# Designing a minibinder against an Armatimonadota cupin

The target is a cupin from Armatimonadota.

Target sequence: MDAKAYCWTDVEEDSPIALLTRRKIQGEQILLANVRLTEGCHVALHQHVSEQMAILVTGHVRWTIGADGDPAQYQLEMRGGEVLHLPSLIWHGVDALADTHFIDVLSPPGAMGVDSQKS

Starting minibinder: NNNAYAYADGESYAKMLKTKIYKKAFKEILEAAEKEGFDEEDAKEAKELAEEMSAEESEAFFEAHEEEISKPGANVKIAKEMLEYLKSR

The predicted pose of the binder on its target:
């Protein structure tokens, strides 16, 4: 297998839910997603097997961490320059409080929660 | 590096890592399902069978069930499907 260079503008963009666009680059062990949320975007609570680093490049969000009904559930706000580590199978959701740009890193590659939230 | 076998090629190493991750995920889902009423002996059987899963078997299960796994309220159903899958292979 050889090295491959990408340019984000050459990568297909989709919109799995309202107010969210995404471009994905997938390796064998890592999925890289370039994600943009418009203010008011709501990503419902979900989990996935893949471990995730959510790198907030610019913007402002509120995360919900933990399952509904779990007394340990909590919220936290993040702004540009911050990173959230999401362990495998941790319940999480996010609300965009401003236009927001994430770079998400998932390992192993797999579905992101928004794929099951299409309508 | 751990050993020469672990670094034989990048695909083999990636498959080994996925297998470890998916086996851990099987156990975590089964434990969550037990808290929601899934039978403890069935969960124990499923955990034991999962130790022998190949990378391909674990990936196939998670790809087929990613949507259900991602949503609340399905842990017991997924645990039953896990046990059935493990017994049928």

All structures and binding changes described here come from computation, and none has been observed in an experiment.

1. The first mutation is N75Q, in the binder's fourth helix, and it is predicted to boost binding. Asn75 has no lasting contact with the target, whereas glutamine just reaches the target's Gln47 and Trp91. The extra methylene probably brings the polar amide within range of that surface. This design becomes the template.

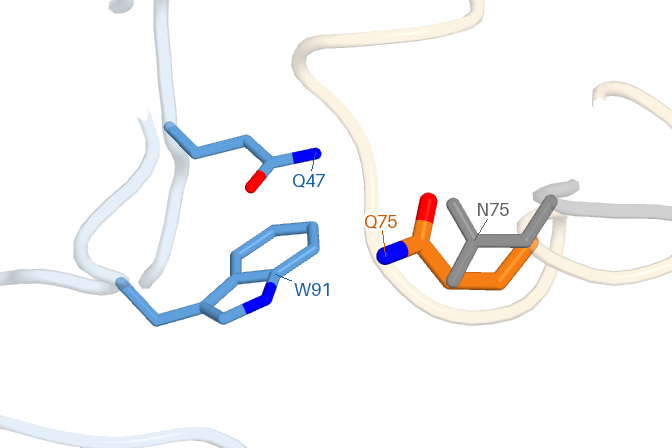
N75Q beside the target's Gln47 and Trp91, with the old side chain in gray, the new one in orange and target residues in blue. Here and below, any dashes link polar atoms that lie close in one sampled model; the description keeps to bonds found in a majority of the models.

2. A14L, I21L and E28R go into the first helix together, and the predicted effect is negative. Leu14 only grazes the target's Gln29, which alanine rested against, and the binder's Lys18 loses its contact with the target's Pro108. Leu21 keeps Pro108 and adds Val49, while Arg28 stays on the target's Leu89 and hydrogen-bonds to the Ser88 backbone. Despite these gains the template stands, and no one mutation can be blamed.

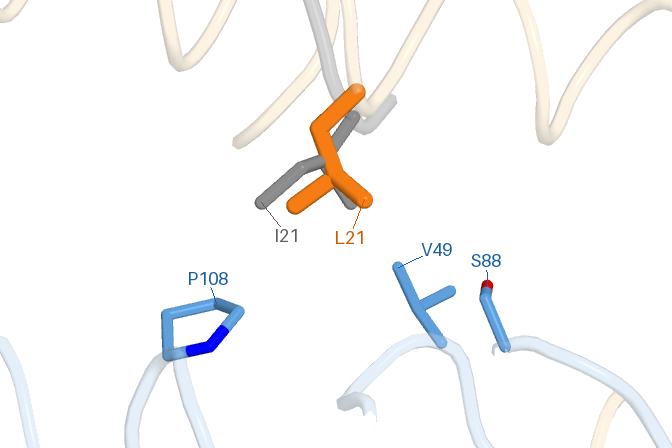
I21L with the target's Val49, Ser88 and Pro108.

3. Combining A14I in the first helix with E66A and E67Q in the third gives a poorer predicted binder. Ile14 and Gln67 keep their predecessors' partners on the target, Gln29 and Ser116. Ala66, however, cannot make glutamate's hydrogen bond to the target's Ala111 backbone and hardly meets that residue, and the binder's Lys18 again leaves Pro108. Either loss might contribute, but this step cannot separate them. The mutations are dropped.

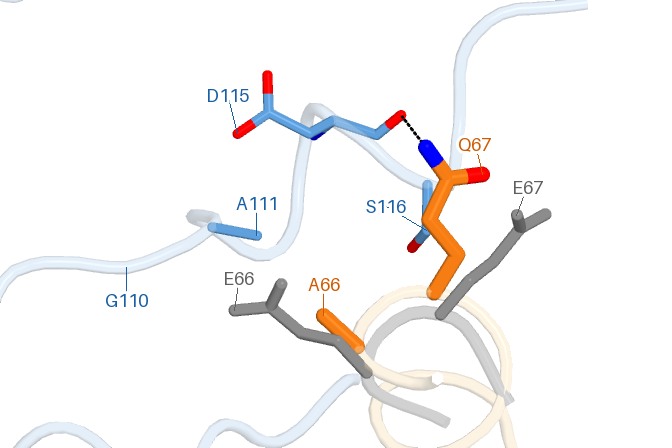
E67Q and E66A near the target's Gly110, Ala111, Asp115 and Ser116.

4. A14Q on its own is predicted to be tolerated. Glutamine lies against the target's Gln29 as alanine does and adds a hydrogen bond to it, a natural pairing for two amides. The binder's Lys18 slips off Pro108 here too. Gain and loss may cancel, or both may be minor, and the template keeps Ala14.

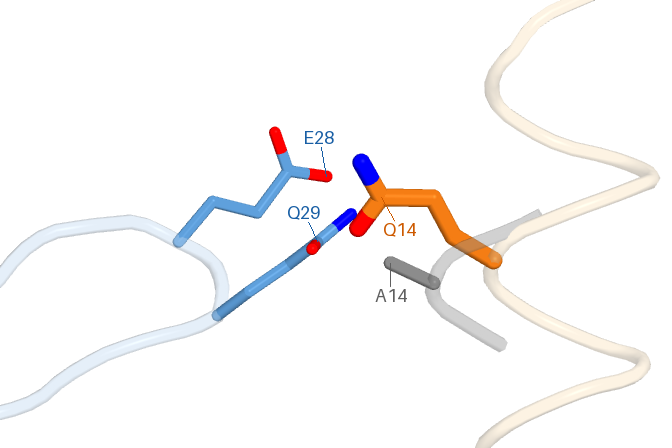
A14Q with the target's Glu28 and Gln29.

5. Next come A14T, Y22F and F62V, which together are predicted to diminish binding. Thr14 trades packing against the target's Gln29 for a hydrogen bond. Phe22, lacking tyrosine's hydroxyl, stays on the target's Val49 and adds Pro108, which the binder's Lys18 loses. In the third helix, Val62 still meets Val49, but with a much smaller side chain. Thinner cover for that hydrophobic residue is one possible cause, though it is not isolated. None of the three is kept.

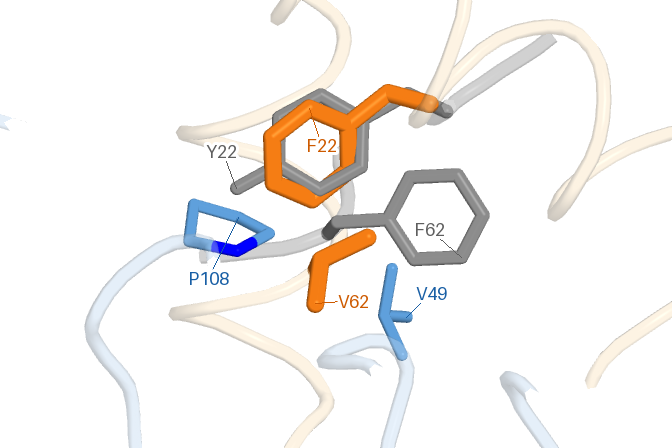
Y22F and F62V around the target's Val49 and Pro108.

6. E28Q leaves predicted binding about where it was. Glutamine rests on the target's Leu89 like the glutamate before it, and its amide adds a hydrogen bond to the Ser88 backbone, while the binder's Lys18 comes away from Pro108. The negative charge at binder position 28 appears dispensable, but the template is unchanged.

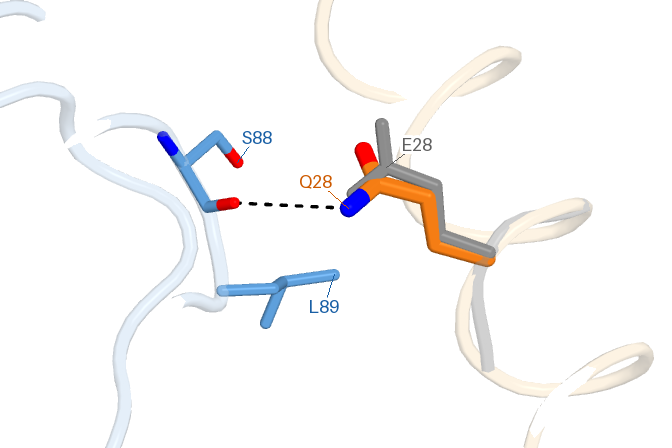
E28Q next to the target's Ser88 and Leu89.

7. With E66T, the predicted effect is neutral. Glu66 both leans on the target's Ala111 and hydrogen-bonds to its backbone, whereas the shorter threonine only brushes Ala111 and Ser116. That bond therefore seems less valuable than it looks, perhaps because water can satisfy an exposed backbone just as well. Glu66 stays.

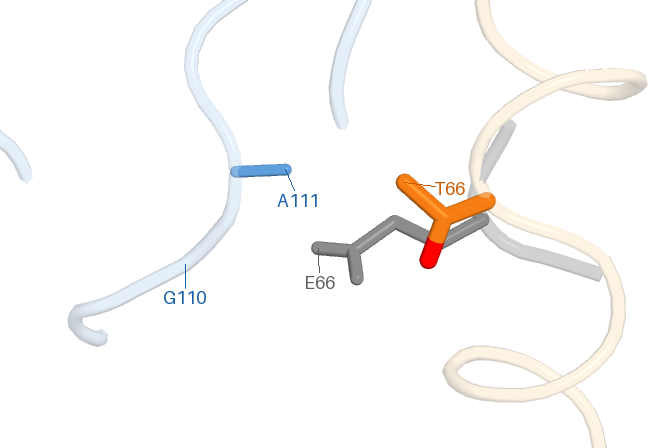
E66T near the target's Gly110 and Ala111.

8. F62I is predicted to be damaging. Isoleucine still sits against the target's Val49, but the binder's Ile29 loses its contact with the target's Leu89. Like the valine tried in step 5, isoleucine is shorter than phenylalanine and branches at the beta carbon, so it may fill this space less well. The template retains Phe62.

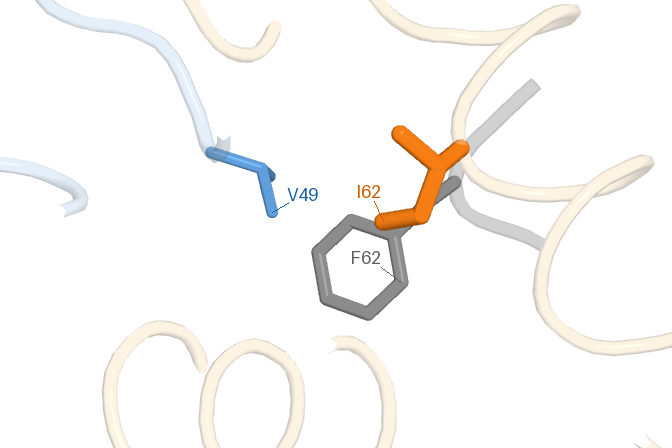
F62I facing the target's Val49.

9. K18M, in the first helix, makes a poorer predicted binder. Methionine lies on the target's Pro108 just as lysine does, so the contacts do not explain the drop. Lysine's charge or its ease in water may be useful here, and it remains in the template.

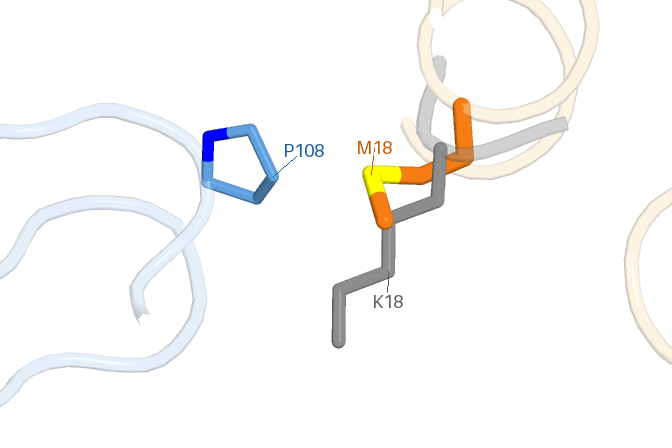
K18M against the target's Pro108.

10. For A25L, also in the first helix, the predicted effect is strongly negative. Ala25 sets its methyl group against the target's Val49, and with leucine in its place the model finds no reliable arrangement of the complex. The likely reason is that the helix lies too close to the target here to admit a larger side chain. Alanine stays.

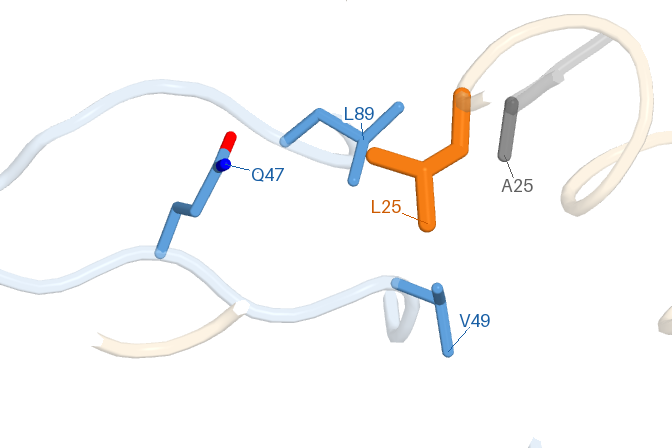
A25L among the target's Gln47, Val49 and Leu89.

11. I21Y is predicted to diminish binding. Both side chains rest on the target's Pro108, and the larger tyrosine finds no new partner. Aromatic rings often stack well on proline, but this site may suit a compact aliphatic group better, although the contacts alone cannot say. The template keeps Ile21.

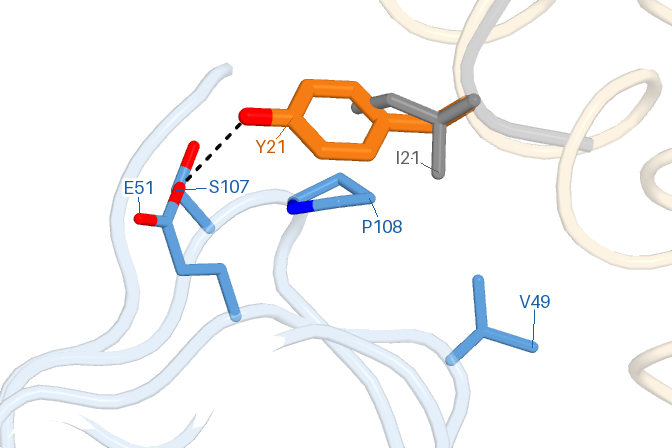
I21Y with the target's Val49, Glu51, Ser107 and Pro108.

12. The charge reversal E66K is predicted to be damaging. Lysine still lies against the target's Ala111 but makes no hydrogen bond to its backbone. Threonine gave up that bond without a predicted cost in step 7, so the positive charge or lysine's long side chain is the more plausible problem. The mutation is discarded.

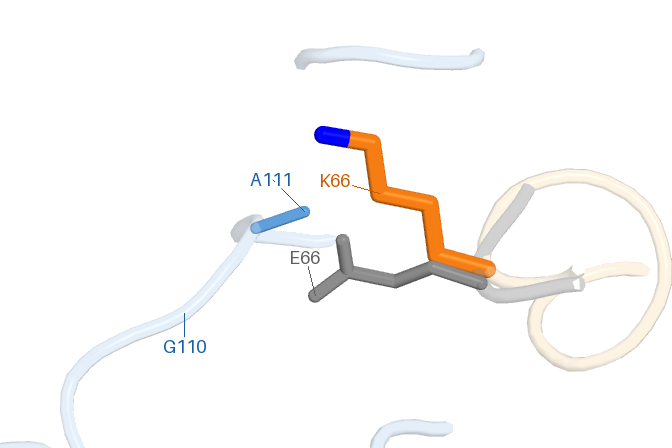
E66K near the target's Gly110 and Ala111.

13. F62M is predicted to be advantageous. Methionine takes over phenylalanine's contact with the target's Val49, and the binder's Ile29 parts from Leu89. The same loss accompanied F62I, so it is unlikely to explain that earlier setback. Long, unbranched and flexible, methionine may mold itself to Val49 better than either a rigid ring or a beta-branched side chain. The new template carries Gln75 and Met62.

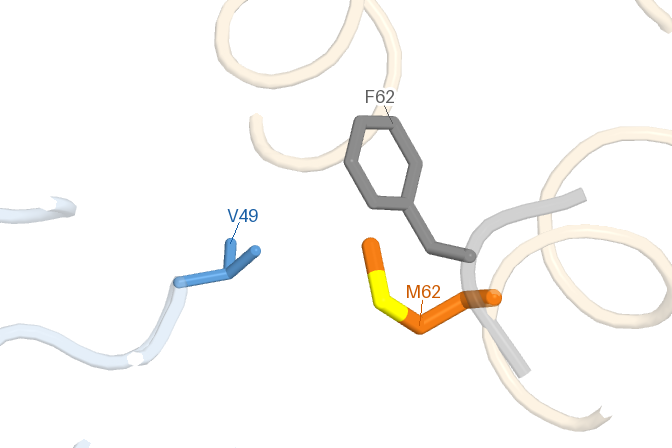
F62M facing the target's Val49.

14. E67Q, now tried alone, makes little difference to predicted binding. Glutamine has nearly the shape of glutamate and sits on the target's Ser116 in the same way, which suggests that this contact does not depend on charge. The template holds on to Glu67.

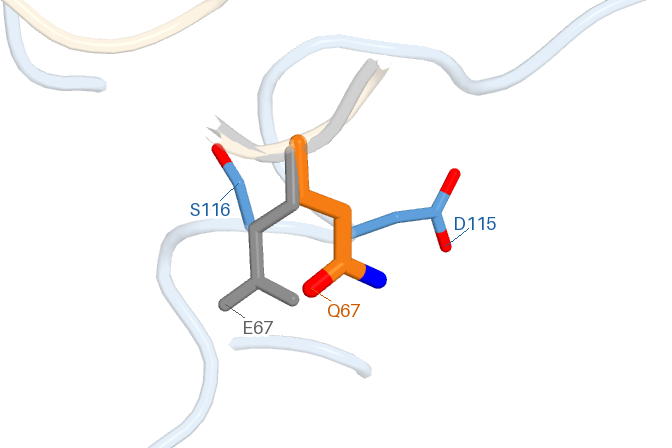
E67Q beside the target's Asp115 and Ser116.

15. E28K is predicted to be tolerated. Lysine lies on the target's Leu89, as glutamate and glutamine do. With negative, neutral and positive side chains faring alike, the contact probably comes from the methylene groups they share. The template does not change.

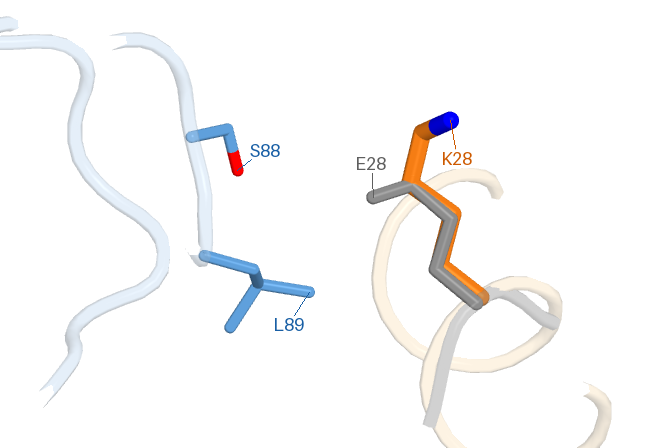
E28K next to the target's Ser88 and Leu89.

16. E66L, I69Y and K71G alter the end of the third helix and the following loop, and the result is a far poorer predicted binder. Leu66 moves from the target's Ala111 to Gln47. Tyr69 lacks the bond that the Ile69 backbone made to Gln47, Gly71 gives up lysine's contact with the target's Ser116, and both only skim Trp91. The binder's Ser70 loses its backbone pairing with Gln47, its Pro72 swaps Trp91 for the target's Asp68, and its Glu28 leaves Leu89. A new hydrogen bond from Lys18 to the target's Pro109 backbone and the return of Ile29 to Leu89 do not compensate. The binder appears to have shifted as a whole, with no single mutation identifiable as the cause, and the template stands.

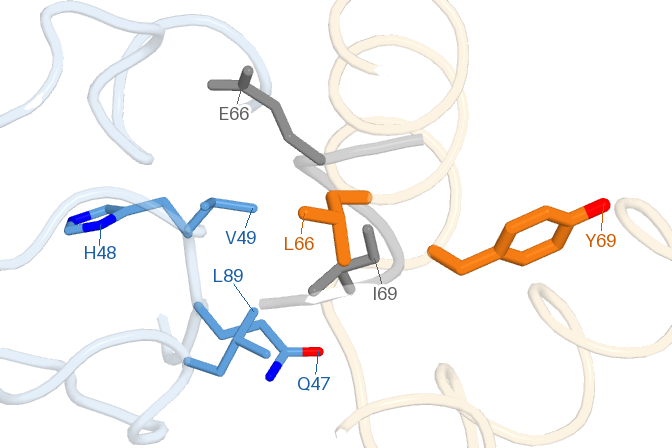
E66L and I69Y with the target's Gln47, His48, Val49 and Leu89, the old binder laid onto the new pose.

17. For I69M alone, the predicted effect is negative. The hydrogen bond to the target's Gln47 survives, as it comes from the binder's backbone, so the contacts offer no explanation. Isoleucine may help hold the end of the third helix in shape, and it is retained.

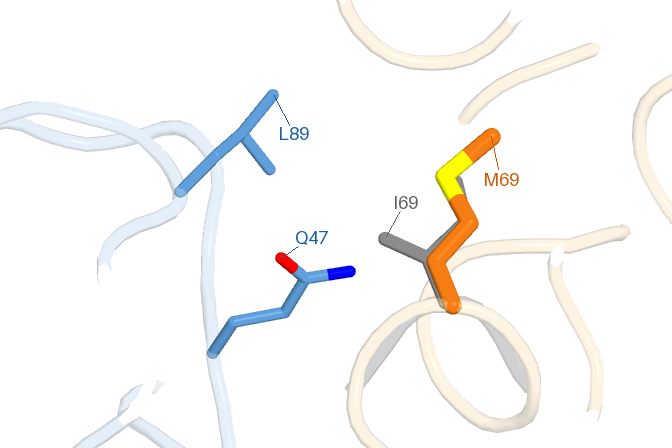
I69M near the target's Gln47 and Leu89.

18. E28K returns with A64V and I78V, and the trio yields a better predicted binder. Lys28 keeps the contact with the target's Leu89. Positions 64 and 78, in the binder's third and fourth helices, have no lasting target contact before or after. Since E28K alone was neutral, the gain may come from the valines adjusting the binder's own packing, or from the combination. All three mutations join the template.

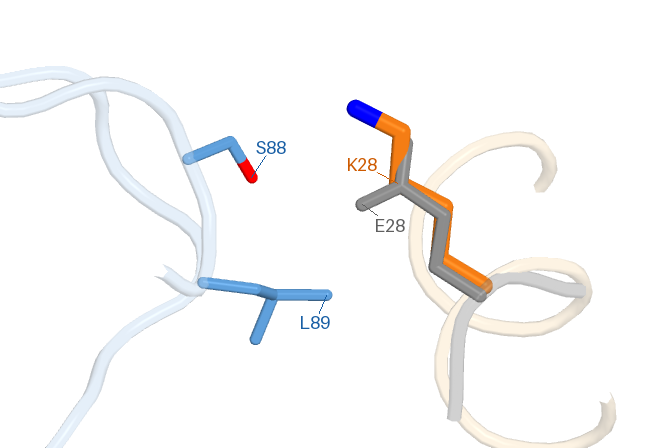
E28K with the target's Ser88 and Leu89.

19. A25I is predicted to diminish binding sharply. Where alanine fits against the target's Val49, isoleucine leaves the model without a dependable binding arrangement, as leucine did. Two bulky hydrophobic replacements with the same result point to a lack of room, and Ala25 remains.

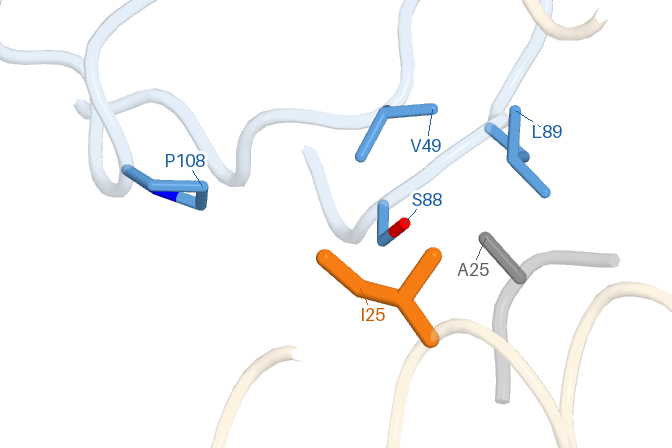
A25I among the target's Val49, Ser88, Leu89 and Pro108.

The best design is the template from step 18, which carries E28K, F62M, A64V, N75Q and I78V and is a far better predicted binder than the start. Its interface is modelled with confidence, and in it Gln75 hydrogen-bonds to the target's Gln47.

Final sequence: NNNAYAYADGESYAKMLKTKIYKKAFKKILEAAEKEGFDEEDAKEAKELAEEMSAEESEAFMEVHEEEISKPGAQVKVAKEMLEYLKSR

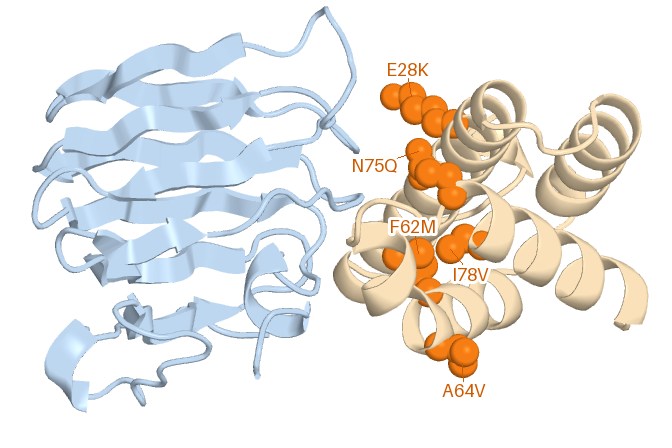
The final complex, with the target in pale blue, the binder in pale orange and the side chains that differ from the start as orange spheres.

The predictions favor a binder that fits closely around the target's Val49, using Tyr22, a small alanine at 25 and a flexible methionine at 62. Next to these, the binder's Ile21 and Lys18 cover the target's Pro108 and fare better than tyrosine and methionine, respectively. The other apparent anchor is the target's Gln47, held by the backbones of the binder's Ile69 and Ser70 and by a glutamine long enough to reach from position 75. Alongside, the binder's Pro72 rests on Trp91, and Ser70 and Lys71 meet Ser116.

There is more freedom elsewhere on the binder. Position 28 accepts a long polar side chain of either charge or none against the target's Leu89, positions 14 and 67 accept glutamine, and 66 accepts threonine. Added hydrogen bonds at 14 and 28 bring no net predicted gain. The predictions argue against bulk at 25, beta branching at 62, lysine at 66, methionine at 69 and rebuilding the stretch from 66 to 71 all at once.